# Designing a nanobody against a response regulator receiver domain

The target is a response regulator receiver domain-containing protein from Pseudomonadaceae: MNKILLIDDDEDILVELQESMMLLGFVCRCASNAKLALIELDRNPDIALIISDLRMPDQSGLRLLQILNERYTEGHRIPIIITSGHADMDDVITLFRNGAADFLPKPIHYEHLVEQLKRFFPEHQMG

Starting nanobody (both chains are numbered sequentially, without an antibody scheme): QVQLVESGGGLVQPGRSLRLSCAASGYNISLYAMAWYRQAPGKQRELVASISSGGITIYADSVKGRFTISRDNGKNTVYLQMNSLKPEDTAVYYCNVEGRGYWGQGTQVTVSS

Backbone model:
């Protein structure tokens, strides 16, 4: 079963997302900052998708993308979806140029989350 | 072996259309953002358009309203529909997996009377 890493400094958002993922049949790991996220990635090689807030207390989601690009220079890199409540078009362009797979504006609607998960896990039975 | 192969370029008159294709092999592009870039002689390579895994599109100002990027993940392929072509669009067009070093060989587009 593939794992999903959820990264956000807001604990209430993490709990809500983790509950939604569990109802959809996914196993999640959670991190409240970039440092803890990297530890989870080291401990869980079966993480297959990252959903990360753009703003975190120690490093931005953009900086996390750059760190992961340095770690996974060849082959399949874990896809990263960036979430944010406030991002303009220049921010989105920069995220894609640094290899973000997609962008989800906050608030994250359940149906949009399901659409994303179906793309990354097409054989997964939701629920 | 990862390969990106561009096709569909050619010589066309101003105001005409071309459709470029980028077929990927050895790499599942459905999970990533894809882009078209272009490079005219003596100039730097510039972004033309990009498309996220979920279909969010971004265009350079110079092509907005004339070009459309799209993807067919079932065919592992990205397209660029280029309408109302201008001489300034003359360049080699490349597709790329955003944030990665995988580039195609390019396809020449020449817009000239």
């Amino acid at each position: 079963m593939n794992k999903i890493l959820l990264i956000d400094d807001d604990e209430d958002i993490l709990v809500e997302l983790q509950e939604s993922m569990m109802l959809l049949g996914f196993v999640c790991r959670c991190a409240s900052n970039a440092k803890l996220a990297l530890i989870e990635l080291d401990r869980n090689p079966d993480i297959a998708l990252i959903i990360s807030d753009l703003r975190m207390p120690d490093q931005s989601g953009l900086r996390l993308l750059q760190i992961l690009n340095e770690r996974y220079t060849e082959g399949h890199r874990i896809p990263i979806i960036i979430t944010s409540g406030h991002a303009d078009m220049d921010d989105v362009i920069t995220l894609f140029r640094n290899g973000a797979a997609d962008f989800l504006p906050k608030p994250i609607h359940y149906e949009h989350l399901v659409e994303q998960l179906k793309r990354f896990f097409p054989e997964h039975q939701m629920g | 072996q990862v390969q990106l192969v561009e096709s569909g370029g050619g010589l066309v008159q101003p105001g005409r259309s071309l459709r470029l294709s980028c077929a990927a092999s050895g790499y599942n592009i459905s999970l990533y953002a894809m882009a078209w870039y272009r490079q005219a002689p003596g100039k730097q390579r510039e972004l033309v358009a990009s498309i996220s895994s979920g279909g969010i599109t971004i265009y350079a100002d110079s092509v907005k309203g004339r070009f459309t990027i799209s993807r067919d993940n079932g065919k592992n392929t990205v397209y660029l529909q280029m309408n109302s072509l201008k001489p300034e669009d003359t360049a080699v067009y490349y597709c790329n997996v955003e944030g990665r070093g995988y580039w195609g060989q390019g396809t020449q587009v020449t817009v000239s009377s």

All structures and effects here are computer predictions, and none has been confirmed by experiment.

## Round 1

Q: What does S52W + S53Y + E98D do to the starting nanobody?

A: The modelled interaction gets much weaker, and no reliable pose emerges. In the binder's CDR2, S52 hydrogen bonds to target D102, while S53 bonds to target A101, D102 and R119. In CDR3, E98 rests against target F96 and R97. Large rings probably cannot fit where the serines sit, though the shorter aspartate may also cost something. The starting design remains the current lead.

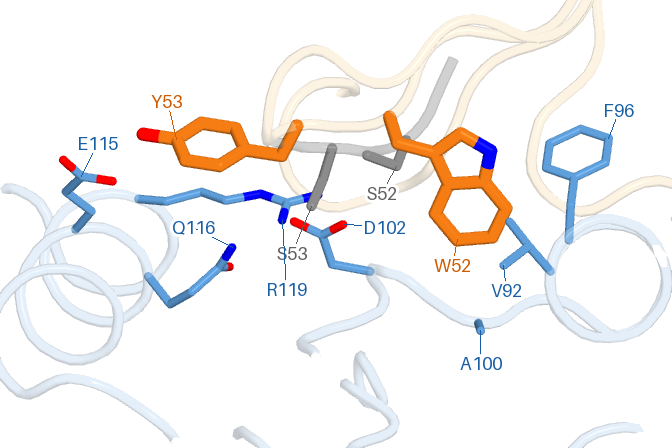
Binder mutations S52W + S53Y near target F96, D102 and R119, with old side chains gray, new ones orange and target residues blue. Here and below, any dashes link polar atoms that lie close in one sampled model; only those that persist from model to model count as bonds in the text.

## Round 2

Q: How does the binder fare with Y32K + S53V + G54M?

A: Computed binding goes down sharply, with no dependable pose, so the set is dropped. Binder Y32, in CDR1, lies against target H76 and bonds to the R77 backbone; lysine would put a positive charge near that arginine. Valine lacks the hydroxyl of S53, and methionine may crowd the spot where the G54 backbone bonds to target D102. Any of these could be responsible.

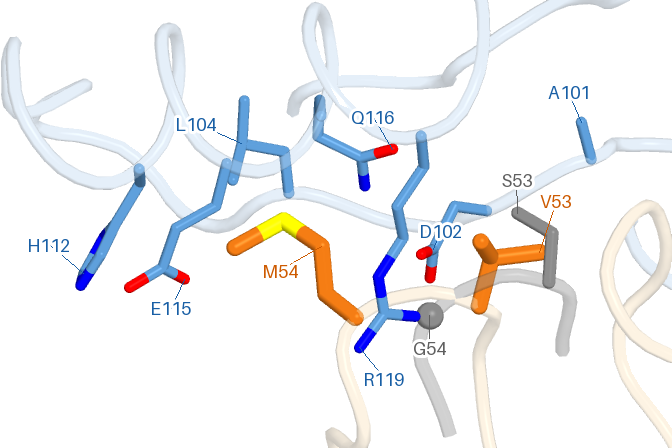
S53V + G54M beside target A101, D102 and R119.

## Round 3

Q: What is the effect of S30D + Y32F + I56F?

A: The predicted effect is negative, and the lead is unchanged. Binder F32 lies against target R77 but loses the tyrosine's backbone bond and its contact with H76. In CDR2, F56 keeps target F96 and trades F103 for V92. D30 gives up a faint contact with target R119, and binder S53 loses its bond to that residue. The cost cannot be pinned on one mutation.

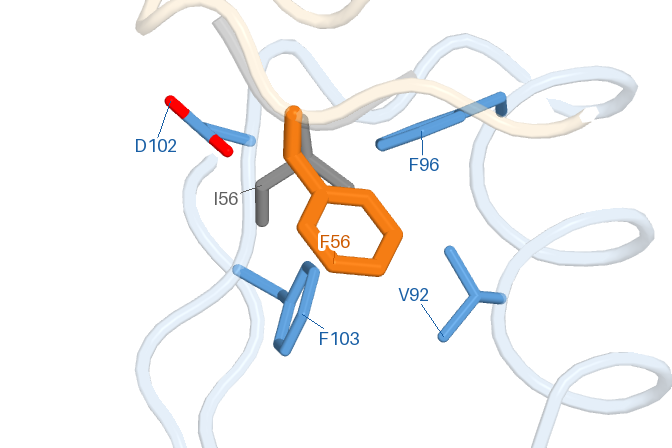
I56F among target V92, F96, D102 and F103.

## Round 4

Q: What happens with I58N alone?

A: It is computed to be unfavorable and is discarded. Binder I58, in CDR2, covers a hydrophobic patch on a target helix, formed by M89, V92, I93 and F96. Asparagine keeps only I93. Nearby, the S53 bond to target D102 and the I56 contact with target F103 also disappear. A polar amide seems a poor cover for this greasy surface.

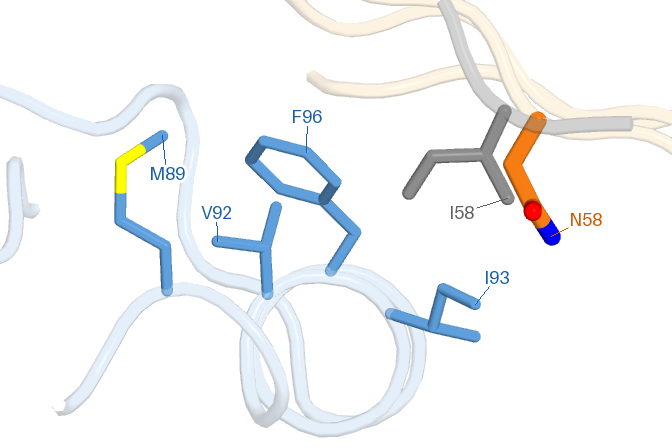
I58N facing target M89, V92, I93 and F96.

## Round 5

Q: How does Y27L + R100N compare with the current lead?

A: The modelled interaction gets stronger, and this becomes the current lead. The contacts do not explain why. In CDR1, Y27 only grazes target G75, and leucine has no stable partner. In CDR3, R100 bonds to the target backbone at T73 and G75 and leans on R77, whereas asparagine merely brushes that region. Binder Y32 gains packing against target R77, but A33, I56 and I58 each give up some hydrophobic contact.

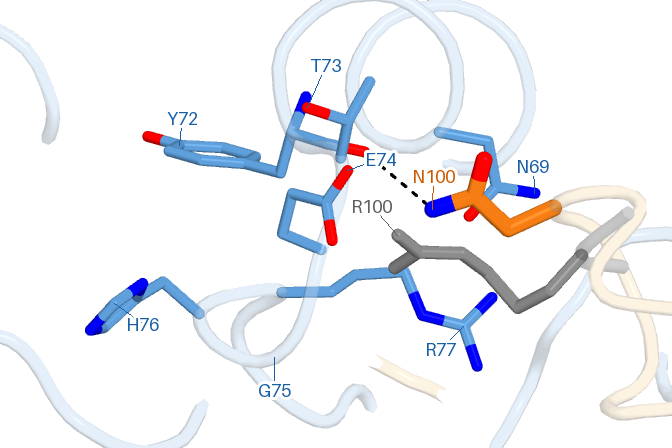
R100N beside target N69 and the stretch from Y72 to R77.

## Round 6

Q: What follows from S52D + G54A + V97S?

A: The predicted effect is strongly negative, and the binder finds no convincing pose. Aspartate at binder position 52 would face target D102, replacing a hydrogen bond with likely charge repulsion. Alanine may disturb the G54 backbone bond to the same residue. V97, in CDR3, hardly reaches target R77, so the CDR2 mutations are the likelier causes. None is kept.

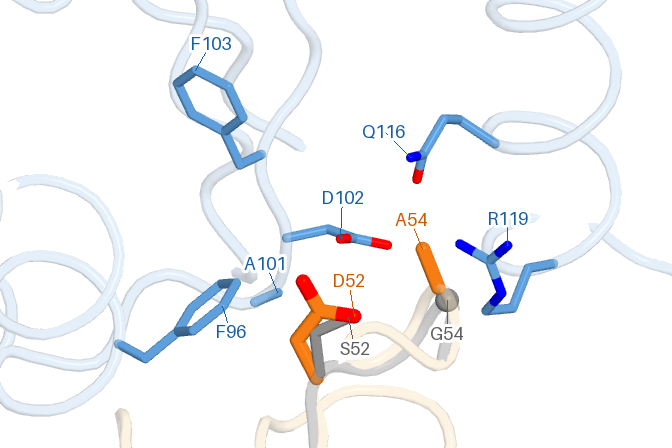
S52D + G54A overlaid on the lead's pose, near target F96, A101 and D102.

## Round 7

Q: What does L27Y + G54K do?

A: Computed binding goes down steeply, and the lead stands. Lysine might seem a good partner for target D102, but the binder adopts a different pose, with K54 against target E19. Neither residue at binder position 27 makes a lasting contact. The tight fit at G54 plausibly leaves no room for a side chain, although undoing Y27L may contribute.

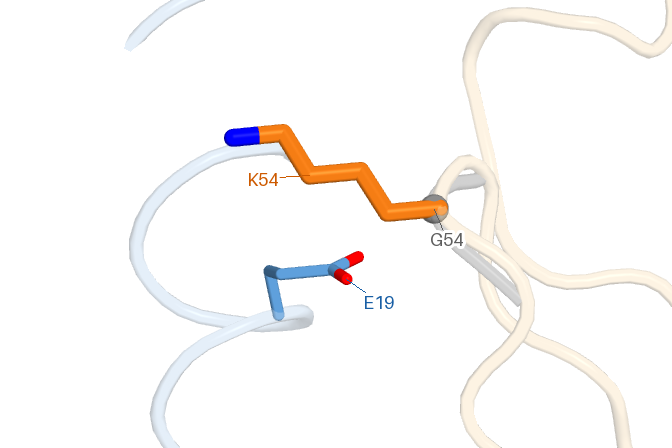
G54K and target E19, with the two binders superimposed.

## Round 8

Q: How does L31V + I56M change the prediction?

A: The modelled interaction gets weaker, so both are left behind. In CDR1, V31 retains the leucine's contact with target F120 and also meets P79. Binder M56 sits on target F96, as isoleucine does. With the partners preserved, the contacts offer no clear explanation.

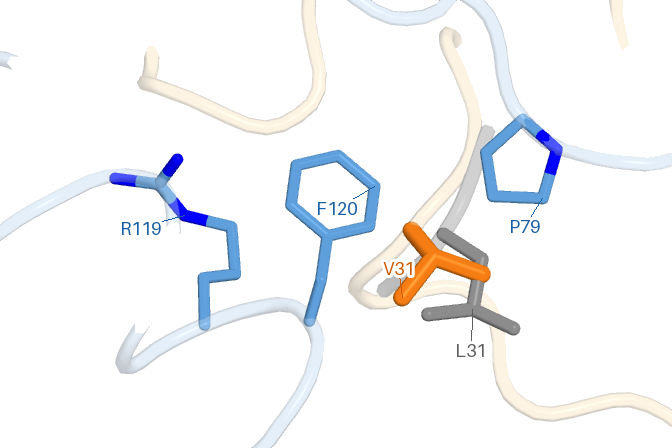
L31V near target P79, R119 and F120.

## Round 9

Q: What is the result of Y102N alone?

A: It is computed to be favorable and joins the current lead. Binder Y102, in CDR3, hydrogen bonds to the backbone of target E74, while asparagine bonds to the E74 side chain. A compact amide can donate a hydrogen bond to a carboxylate, and it appears to suit this loop better than the bulky ring.

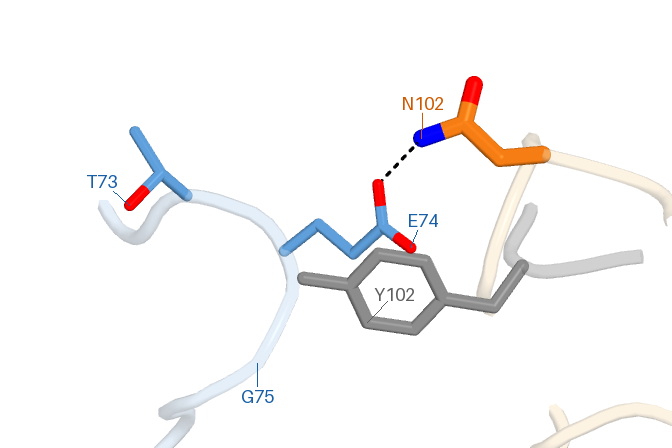
Y102N beside target T73, E74 and G75.

## Round 10

Q: What comes of G26K + Y32A + N102S?

A: Computed binding goes down, and the lead holds. Binder A32 loses the tyrosine's packing and hydrogen bond with target R77 and only skims A101. S102 no longer holds target E74, while position 26 in CDR1 has no steady partner either way. Framework L47 gains contact with target R97, but that apparently cannot offset the looser grip on the loop.

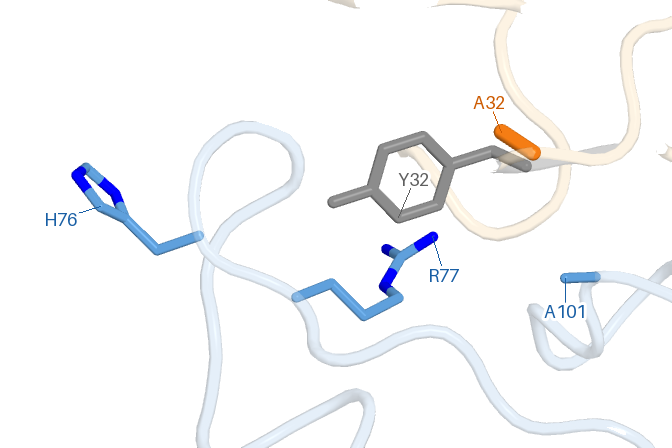
Y32A near target H76, R77 and A101.

## Round 11

Q: How does the binder respond to Y32F + A33N?

A: The pair is computed to be highly unfavorable, yields no trustworthy pose and is dropped. Phenylalanine lacks the hydroxyl of binder Y32, which bonds to the target R77 backbone, yet a pose survives Y32F in round 3. That casts suspicion on A33N. This small CDR1 residue lies near target F96, A100 and A101, where a larger polar group may not fit.

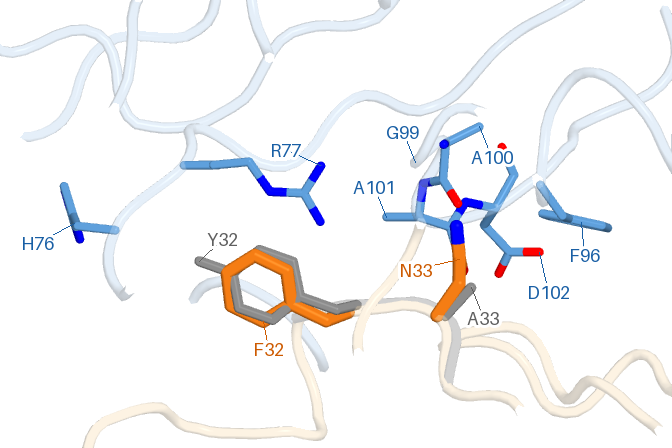
A33N + Y32F overlaid on the lead's pose, near target R77, F96, A100 and A101.

## Round 12

Q: What does L31D + S52A + G54A bring?

A: The modelled interaction gets far weaker, with no credible pose, and the lead stays. Binder L31 nestles against target P79 and F120, a nonpolar surface ill suited to aspartate. S52A removes a hydroxyl that bonds to target D102, and G54A adds a methyl beside it. All three are plausible culprits.

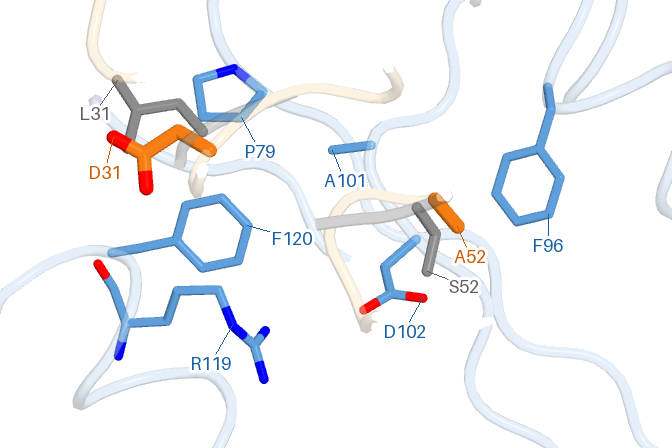
L31D + S52A overlaid on the lead's pose, near target P79, D102 and F120.

## Round 13

Q: What happens when CDR3 receives V97Y + E98S + N102R?

A: The predicted effect is strongly negative, and the set is rejected. Binder S98 adds bonds to target R77 and the A100 backbone, R102 forms a salt bridge with target E74, and Y97 only brushes the loop. However, binder positions 98 and 56 both lose contact with target F96, while A33 gains it. Altered packing around that ring may outweigh the new polar contacts, but the cause is uncertain.

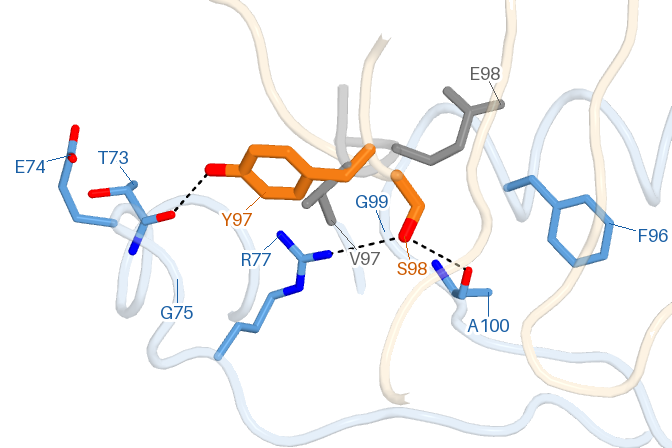
E98S + V97Y near target E74, R77, F96 and A100.

## Round 14

Q: What is predicted for Y32P + N100H?

A: Computed binding goes down drastically, no pose is well defined, and neither mutation is kept. Proline removes the ring and hydroxyl that binder Y32 presents to target R77, and it may distort CDR1. Binder N100 scarcely reaches target E74, so little contact is at stake there, though histidine's effect is not isolated.

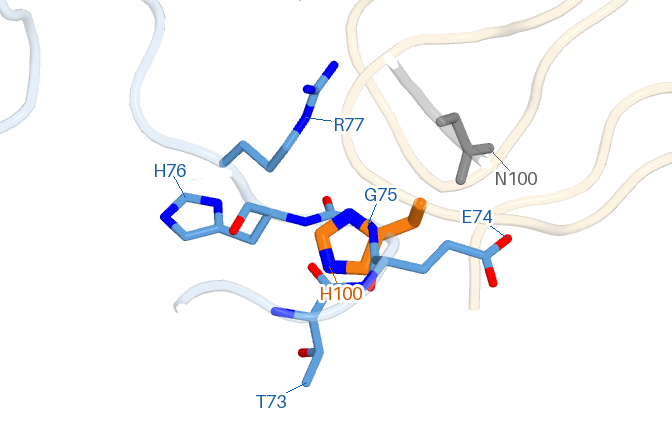
N100H overlaid on the lead's pose, beside target T73 through R77.

## Round 15

Q: What does N100R do on its own?

A: Computed binding is essentially unchanged, so the current lead keeps asparagine. Arginine at binder position 100 turns a glancing contact with target E74 into a salt bridge. Such pairs can yield little on a protein surface, because both charges must shed water to meet.

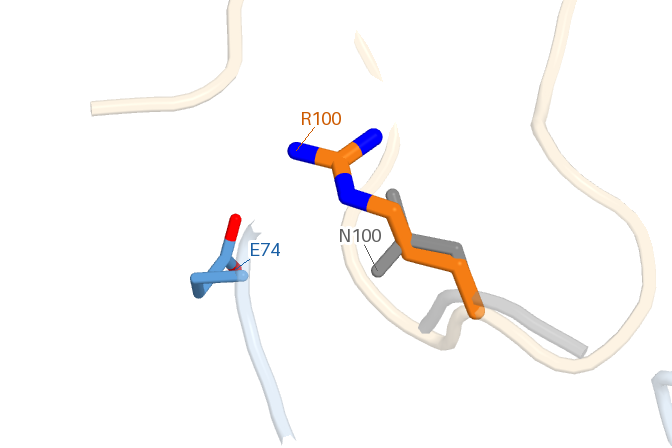
N100R facing target E74.

## Round 16

Q: How does G26Y + L27E fare?

A: The pair is computed to be unfavorable and is set aside. Binder L27 lightly touches target G75, and neither new residue makes a stable contact. The interface explains little here; losing a flexible glycine or adding an acid near target E74 might matter.

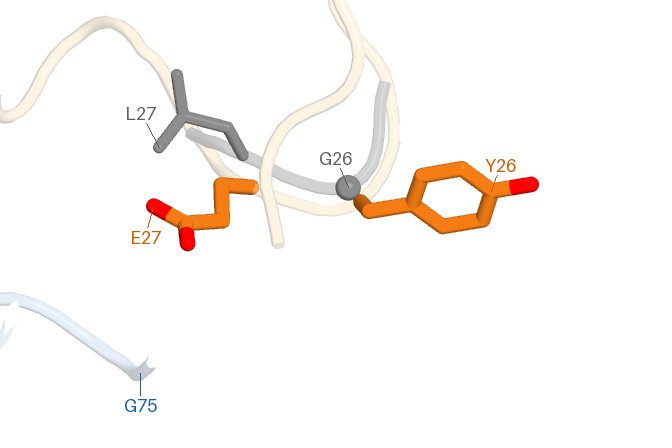
L27E + G26Y near target G75.

## Round 17

Q: What is the outcome of N28D + I56L + N100R?

A: The predicted effect is positive, and all three enter the current lead. Binder L56 keeps the contact with target F96, R100 pairs with target E74, and position 28 in CDR1 has no steady partner before or after. Binder L27, L31 and A33 gain packing on target E74, R77 and F96 respectively, while Y32 and S53 give up some hydrogen bonds. Since N100R alone is neutral, the gain probably involves N28D, I56L or their combination with it.

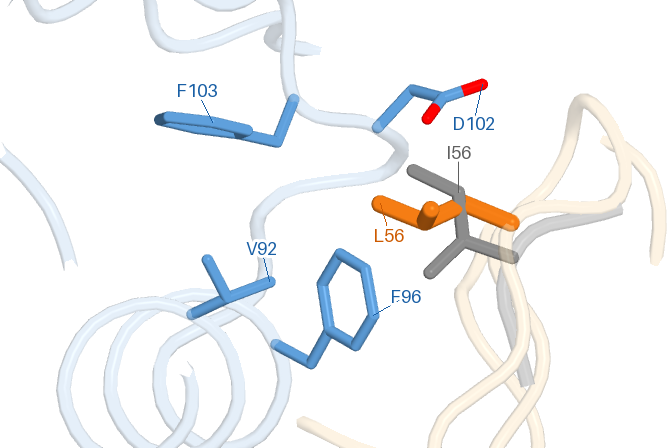
I56L among target V92, F96, D102 and F103.

## Round 18

Q: What does Y59T + R100Q do to the current lead?

A: The modelled interaction gets much weaker, and the pair is not adopted. Binder Q100 still touches target E74 but cannot form a salt bridge, and T59, in CDR2, loses the tyrosine's faint contact with target M89. Binder Y32 and S53 regain hydrogen bonds, while L27 and L31 lose packing against the target's loop. Given round 15, the missing salt bridge alone is a doubtful explanation.

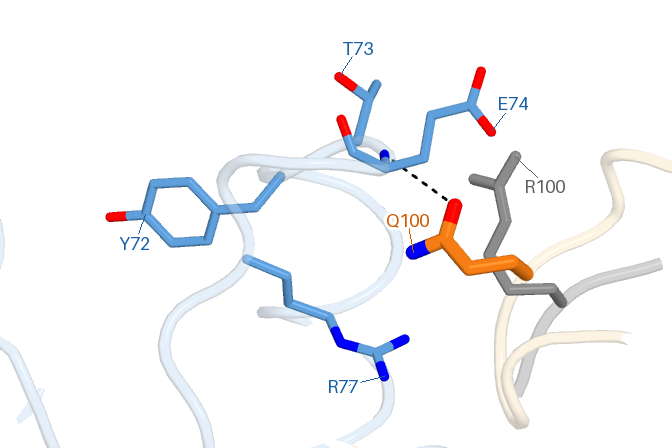
R100Q beside target Y72, T73, E74 and R77.

## What this target wants from a binder

The best design comes from round 17 and carries Y27L + N28D + I56L + Y102N, with R100 restored. Its modelled interaction is much stronger than the starting one, and its predicted interface is confident.

Final sequence: QVQLVESGGGLVQPGRSLRLSCAASGLDISLYAMAWYRQAPGKQRELVASISSGGLTIYADSVKGRFTISRDNGKNTVYLQMNSLKPEDTAVYYCNVEGRGNWGQGTQVTVSS

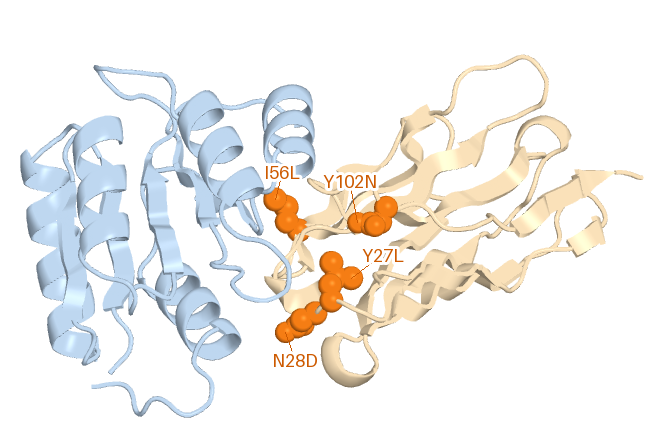
The whole final complex, with the target pale blue, the binder pale orange and side chains that differ from the start as orange spheres.

The predictions favor small residues in the CDR2 turn. Binder S52, S53 and G54 hydrogen bond to target A101, D102 and R119, and every variant that alters them fares far worse, though always with several mutations at once.

They also favor hydrophobic cover for the target helix around F96: isoleucine at binder position 58, leucine at 56 and a small alanine at 33. Binder E98 rests on target F96 and R97, with framework Y37 and L47 supporting the same face. In CDR1, leucine at 31 suits target P79 and F120, and tyrosine at 32 suits target R77.

Near target E74, the predictions favor asparagine over tyrosine at binder position 102. Arginine at 100 pairs with that glutamate, but brings no computed gain by itself.

The changes to avoid are bulk or charge in the CDR2 turn, polar residues on the hydrophobic patches, and removal of the Y32 ring. An extra hydrogen bond or salt bridge does not by itself promise stronger predicted binding.